Redesigning a minibinder for a YbjN domain-containing protein

The target is a YbjN domain-containing protein from Corallincola.

Target sequence: MVDTLIRPDRDQIQHWLDSFSVETYLCDNCQAIHLTALQRCEGVMEARLFTDPEWVLLSCEAELKPTGLLPLLGEMGNLNATYPTTKIFVDIQDSTLPRLVVSQSLYVGAGVTLKQFEHFFTQTSEIIEQVVGECNDNGVLMPNDEEAPVEASSTNTVH

Starting binder: NLLEELKEQLAQAKRQKARLMKALKEEMEEDEDKESPEAKEFYAQSEENLKAFWGARIAAIEERIKEAQ

Backbone model:
Amino acid sequence: MVDTLIRPDRDQIQHWLDSFSVETYLCDNCQAIHLTALQRCEGVMEARLFTDPEWVLLSCEAELKPTGLLPLLGEMGNLNATYPTTKIFVDIQDSTLPRLVVSQSLYVGAGVTLKQFEHFFTQTSEIIEQVVGECNDNGVLMPNDEEAPVEASSTNTVH
Amino acid sequence: NLLEELKEQLAQAKRQKARLMKALKEEMEEDEDKESPEAKEFYAQSEENLKAFWGARIAAIEERIKEAQ
Repeated sequence: MVDTLIRPDRDQIQHWLDSFSVETYLCDNCQAIHLTALQRCEGVMEARLFTDPEWVLLSCEAELKPTGLLPLLGEMGNLNATYPTTKIFVDIQDSTLPRLVVSQSLYVGAGVTLKQFEHFFTQTSEIIEQVVGECNDNGVLMPNDEEAPVEASSTNTVH
Repeated sequence: NLLEELKEQLAQAKRQKARLMKALKEEMEEDEDKESPEAKEFYAQSEENLKAFWGARIAAIEERIKEAQ
């Protein structure tokens, strides 16, 4: 059973994630699976898993402080050398502040097992946490928007 | 066509620069130590570096526009 090769669609990926006790939600606009725990990491704006018949892509985006942009660009070579299985880059658009992107893809067109997907997901998540943590330690990421700490459970819940 | 694409890239670069320079001012204003000599030098250097970075990007696009005309 764990050795069965499957070309997973989005529903299968969600089922596998549920079996790992990973909290997710769907976004109608982007058709991606949002990864709640990663999105709660300080500095992370979005952490999403995209699916299609050939690929699964896990991508994390974090917003940069203006003062952090150039120092981070200077470290890109070292970051990619340290974490060679991921793509780490800065995305500069005119509608938002620049964003750090950390992503990894898994080819699924020939089928993958549950164990292969689990490894991919766990490894990618650990790398994201490490890279984002290092960037936070260096002060280059925008803090998350004003959060609603303890009291929010009753009044500012959900959404 | 190429010229229209270059003009859009130039407009985008200018908007990106304006957004980043505004955000830098906001970051500085939120810093409780902004009046210290160390902070003043840090933000002044950051501003100069960002202006140079975006200035080089904008100048490169402007040169390509001149070549495409």

Every structure and outcome here is a prediction, with no experimental measurement behind it.

How does the starting binder fare with phenylalanine in place of Gln12, methionine in place of Arg15 and aspartate in place of Glu27?

Result: Predicted binding suffers greatly, and no reliable pose emerges. In the binder's first helix, Gln12 and Arg15 originally meet target Asp94, the arginine through a salt bridge, while Glu27 hydrogen-bonds to target Thr67. Any of the replacements could be responsible. The starting design remains the current lead.

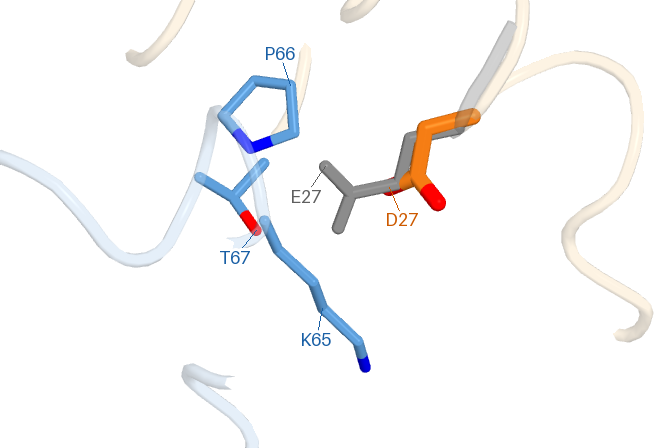
Aspartate (orange) in place of Glu27 (gray), overlaid on the earlier pose, with target Lys65, Pro66 and Thr67 (blue). Here and below, any dashes link polar atoms that lie close in one sampled model; the description keeps to bonds found in a majority of the models.

Does glutamate in place of Tyr43 improve recognition of the target?

Result: No, predicted recognition worsens sharply. Tyr43, in the second helix, rests against target Thr67, whereas glutamate finds no steady contact. The ring probably supplies useful packing.

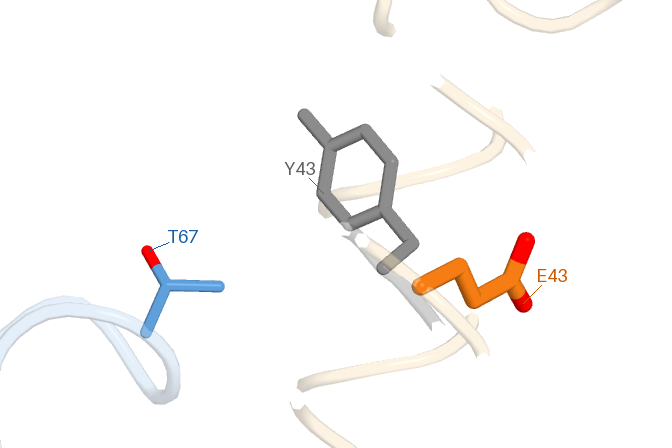
Glutamate in place of Tyr43, with target Thr67.

Would you keep or drop a candidate with glycine in place of Glu27?

Result: Drop it; modelled binding suffers badly. Glu27 lies against target Lys65 and hydrogen-bonds to both the backbone and side chain of target Thr67. Glycine has no side chain to do this, which may explain why the candidate lacks a convincing pose.

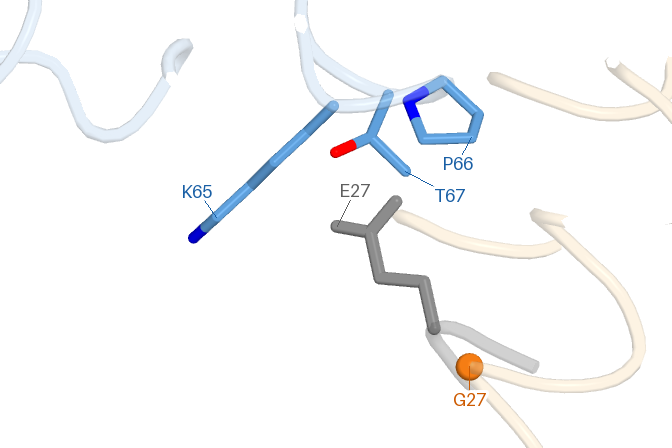
Glycine in place of Glu27, overlaid on the earlier pose, with target Lys65 to Thr67.

Would you expect lysine in place of Ala23, glutamine in place of Glu27, tyrosine in place of Phe42 and alanine in place of Leu50 to help engagement?

Result: No, they are predicted to hinder it severely. The original residues cover target Lys65, Pro66, Thr67 and Leu70. Crowding and lost packing are both plausible, but the pose is too uncertain to say.

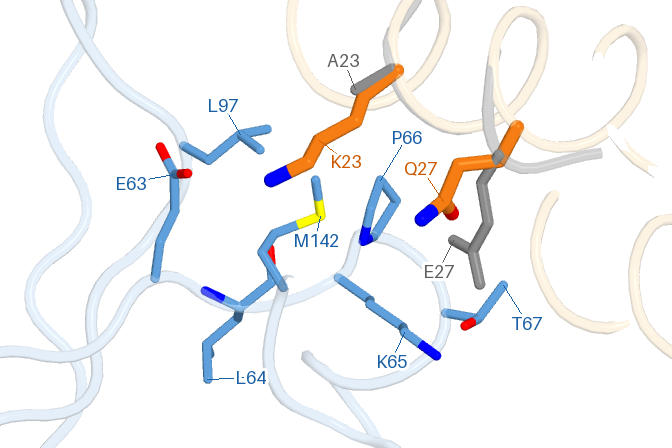
Glutamine in place of Glu27 and lysine in place of Ala23, overlaid on the earlier pose, with target Lys65 to Thr67 and Leu97.

Is glutamate in place of Arg19 a downgrade from the current lead?

Result: Yes, a large predicted downgrade, with no dependable pose. Arg19 hydrogen-bonds to the target's loop backbone at Asp94 and Ser95. Glutamate cannot donate those bonds and may repel the aspartate.

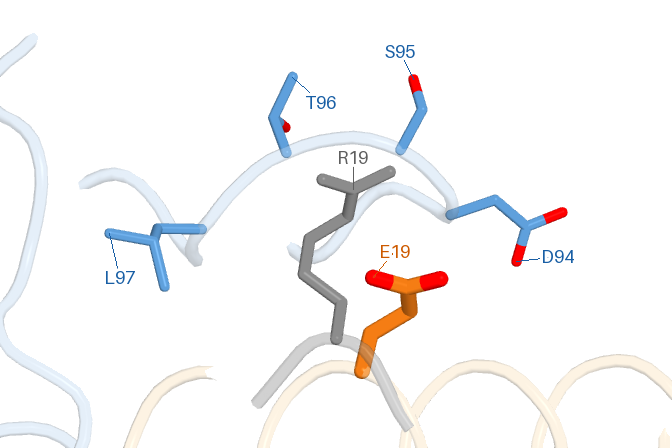
Glutamate in place of Arg19, with target Asp94 to Leu97.

What does glutamine in place of Phe53 do to binding?

Result: Computed binding suffers heavily, and the pose becomes uncertain. Phe53 reaches from the second helix to target Leu70 and Leu73, a greasy surface that probably suits a polar amide poorly.

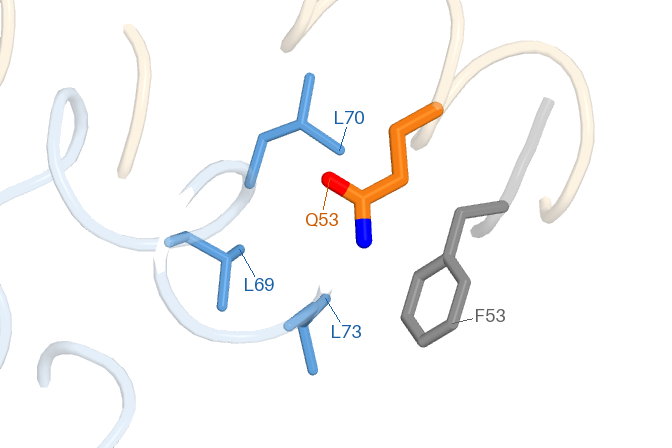
Glutamine in place of Phe53, with target Leu69, Leu70 and Leu73.

Does recognition improve with lysine in place of Gln16, tryptophan in place of Ala23 and isoleucine in place of Leu24?

Result: No, predicted recognition is far worse. Gln16 originally hydrogen-bonds to the backbone of target Ile92, while Ala23 and Leu24 meet target Pro66. Tryptophan may be too bulky there, though there is no trustworthy pose to check.

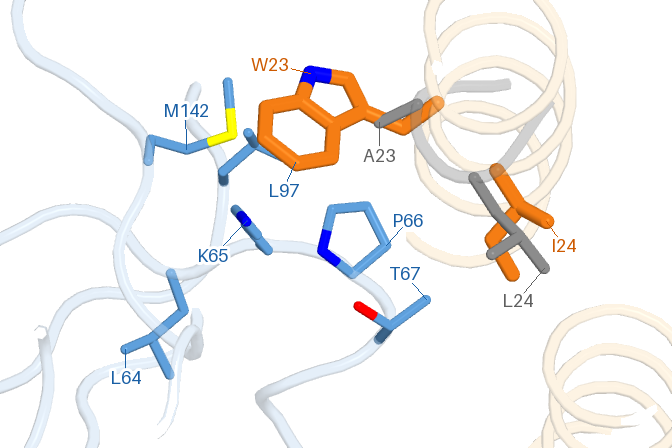
Tryptophan in place of Ala23 and isoleucine in place of Leu24, overlaid on the earlier pose, with target Pro66 and Leu97.

Is methionine in place of Phe53 worth keeping?

Result: Drop it; predicted binding suffers. Methionine only grazes target Leu69, Leu70 and Leu73, and contacts gained elsewhere do not compensate. It costs less than glutamine, perhaps because it remains hydrophobic.

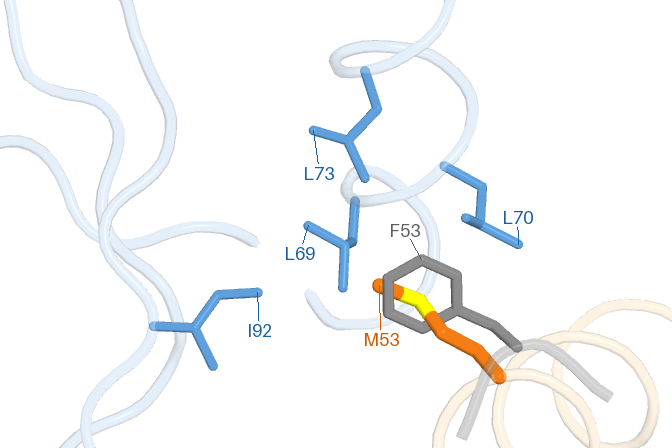
Methionine in place of Phe53, with target Leu69, Leu70, Leu73 and Ile92.

Should tyrosine in place of Gln12, methionine in place of Leu20 and isoleucine in place of Leu50 help the binder engage?

Result: No, modelled engagement is much poorer, with no credible pose. Both leucines originally meet target Pro66. Shape may matter as well as hydrophobicity there, but the tyrosine could equally be responsible.

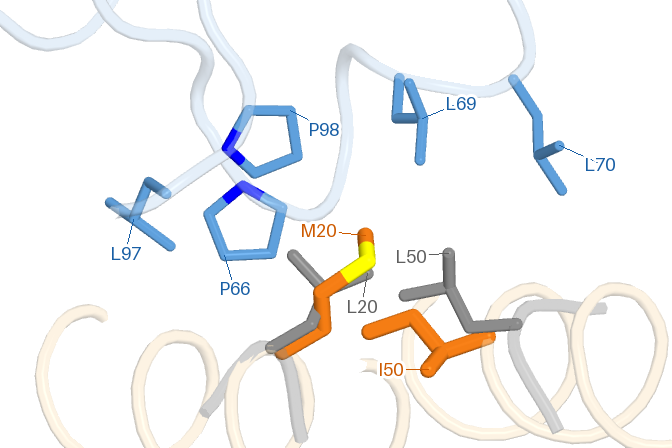
Methionine in place of Leu20 and isoleucine in place of Leu50, with target Pro66, Leu70 and Pro98.

Would glutamate in place of Arg19, serine in place of Asn49 and leucine in place of Phe53 count as a downgrade?

Result: Yes, a steep one in the predictions. Glu19 touches target Thr96 but lacks arginine's hydrogen bonds, and Arg15 loses its salt bridge to target Asp94. Leu53 merely skims target Leu69 and Leu70, while position 49 stays peripheral.

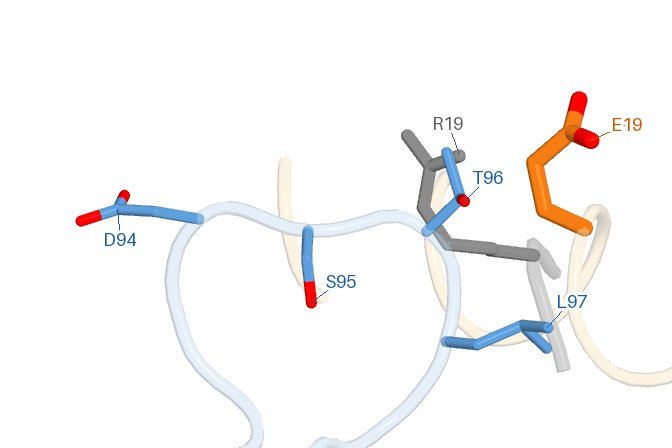
Glutamate in place of Arg19, with target Asp94 to Leu97.

How does serine in place of Gln12 affect binding?

Result: Predicted binding improves, and this candidate becomes the current lead. Serine keeps the contact with target Asp94 and adds a hydrogen bond to it. That apparently outweighs the like charge of binder Glu8, now close to the same aspartate.

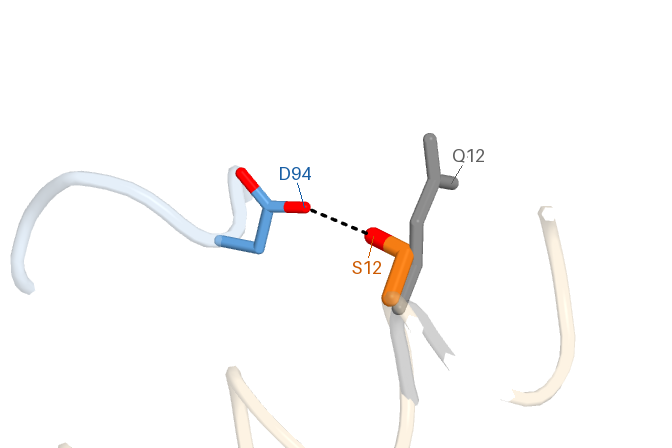
Serine in place of Gln12, with target Asp94.

Do methionine in place of both Leu20 and Leu24, serine in place of Ala23 and tryptophan in place of Phe42 confer better recognition?

Result: No, computed recognition worsens greatly. All four positions keep their partners among target Pro66, Thr67, Leu97 and Pro98. Arg15 loses its packing against target Asp94, but the contacts do not explain so large a decline.

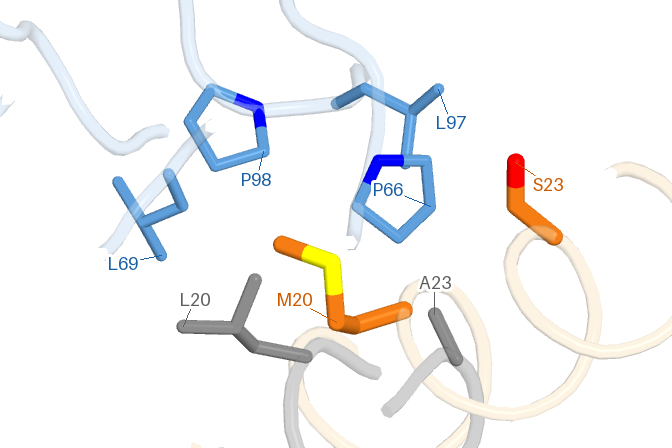
Methionine in place of Leu20 and serine in place of Ala23, with target Pro66, Leu97 and Pro98.

Would you keep isoleucine in place of both Arg19 and Leu20, together with valine in place of Ala68?

Result: Keep them; predicted binding improves, and all three join Ser12 in the current lead. Ile19 gives up arginine's hydrogen bonds but lies against target Asp94, Ser95 and Leu97. Ile20 retains target Pro66 and Pro98 and adds target Leu69, while Val68 makes no lasting contact. Hydrophobic packing may explain the gain, though no single replacement can be credited.

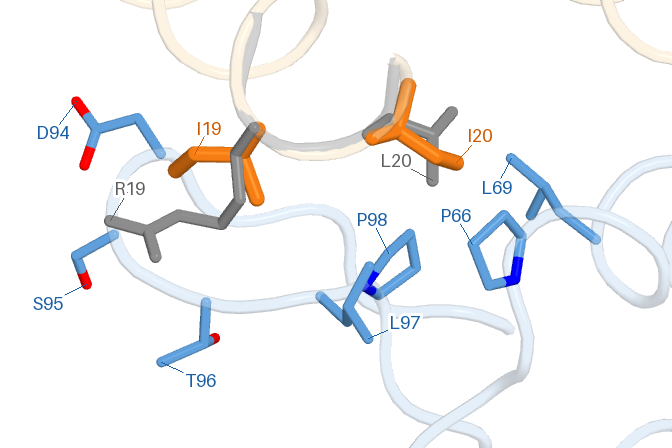
Isoleucine in place of Arg19 and Leu20, with target Pro66, Leu69 and Asp94 to Pro98.

Would you expect help from valine in place of Ile19, methionine in place of Ile20, leucine in place of Ala23 and aspartate in place of Glu27?

Result: No, engagement is expected to fall sharply, and the binder cannot be placed reliably. Shorter side chains may struggle to reach the target loop from position 19 and target Thr67 from position 27, but the effects cannot be separated.

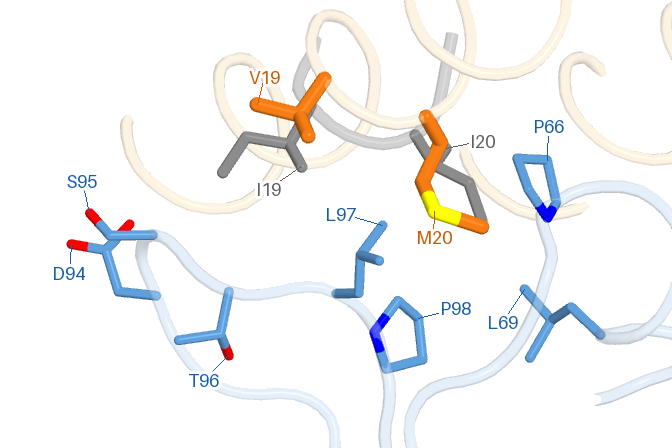
Methionine in place of Ile20 and valine in place of Ile19, with target Pro66, Leu69 and Asp94 to Pro98.

Should phenylalanine in place of Leu24 be considered a downgrade?

Result: No, essentially a lateral move in the predictions. The ring keeps target Pro66 and adds target Thr67 without evident benefit. The current lead retains leucine.

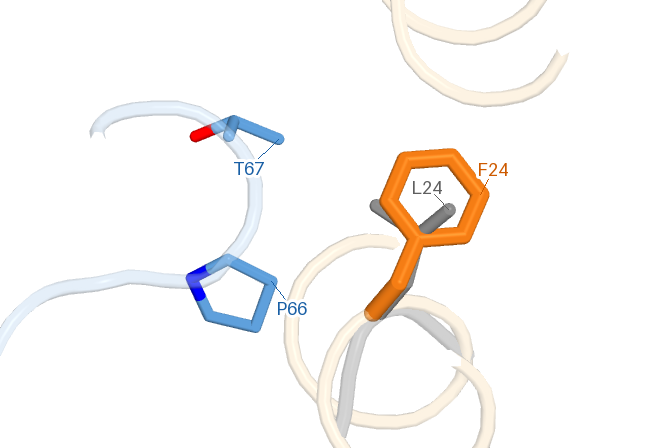
Phenylalanine in place of Leu24, with target Pro66 and Thr67.

What is the effect of glutamate in place of Gln9, glycine in place of Ala23, glutamine in place of Met28 and methionine in place of Trp54?

Result: Modelled binding improves, and all four enter the current lead. Positions 9 and 28 have no steady contact before or after, Gly23 only brushes target Pro66 and Leu97, and Met54 loses tryptophan's contact with target Leu69. Binder Leu50 picks up that leucine as Ile20 releases it and target Pro66. These changes, mostly losses, leave the improvement unexplained.

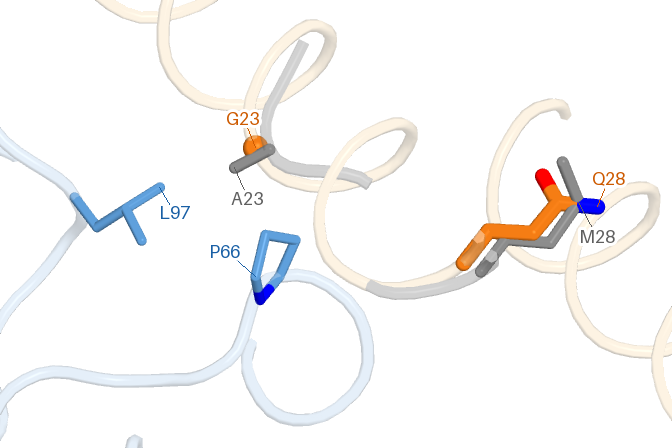
Glycine in place of Ala23 and glutamine in place of Met28, with target Pro66 and Leu97.

In this background, does methionine in place of Phe53 improve recognition?

Result: No, predicted recognition worsens. Phenylalanine spans target Leu70, Leu73 and Ile92, while methionine holds only the first. The broad ring seems to cover this patch better.

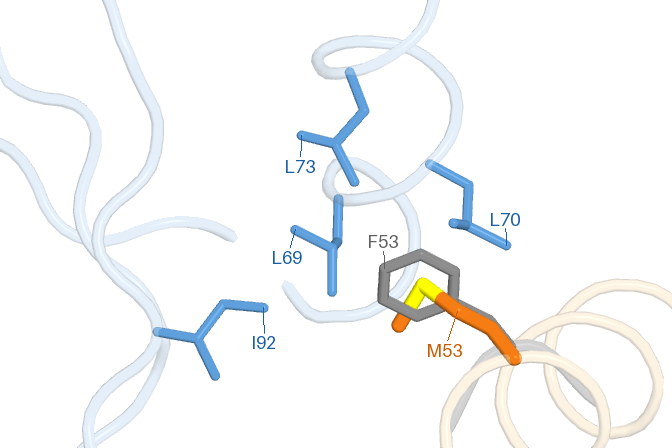
Methionine in place of Phe53, with target Leu70, Leu73 and Ile92.

Would you keep or drop alanine in place of Gln16?

Result: Either way; predicted binding hardly shifts, and the current lead keeps glutamine. Alanine retains target Asp94 but loses target Ile92 and Gln93. New contacts from binder Arg57 to target Ile92 and binder Phe53 to target Leu69 may compensate.

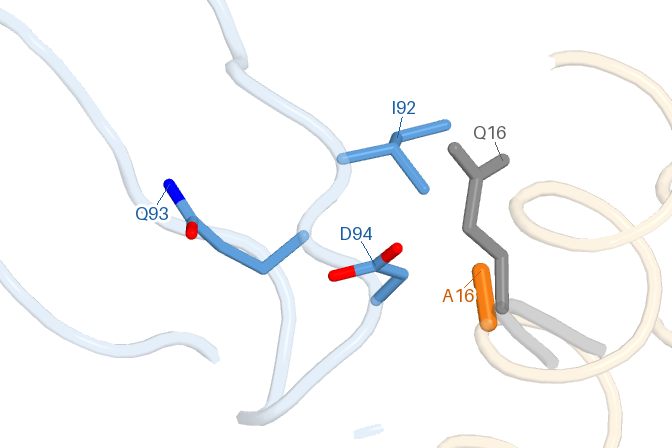
Alanine in place of Gln16, with target Ile92, Gln93 and Asp94.

The best design overall carries Glu9, Ser12, Ile19, Ile20, Gly23, Gln28, Met54 and Val68. It is predicted to bind far better than the starting binder, with a confidently modelled interface.

Final binder: NLLEELKEELASAKRQKAIIMKGLKEEQEEDEDKESPEAKEFYAQSEENLKAFMGARIAAIEERIKEVQ

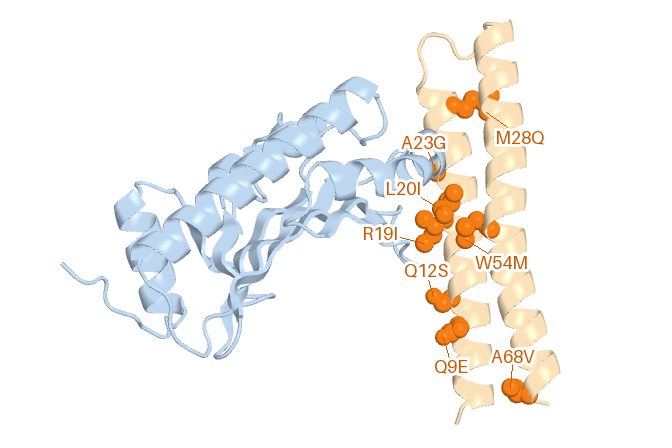
The final complex, with the target pale blue, the binder pale orange and side chains that differ from the start as orange spheres.

Along the target's loop from Ile92 to Pro98, the predictions favor a small hydrogen-bond donor at binder position 12, alongside Arg15 and its salt bridge to target Asp94. They also favor isoleucine at binder positions 19 and 20, though only as part of a combined change. Position 16 tolerates alanine.

Against the target's helix from Pro66 to Leu73, they favor keeping binder Glu27 for its hydrogen bonds and the aromatic Tyr43 and Phe53 for packing. Binder Leu24, Phe42 and Leu50 complete this hydrophobic face, and position 24 also accepts phenylalanine.

The predictions argue against glutamate at binder positions 19 or 43, removing the side chain at 27, and giving up the ring at 53. Keeping position 23 very small also looks prudent, although larger residues there appear only alongside other replacements.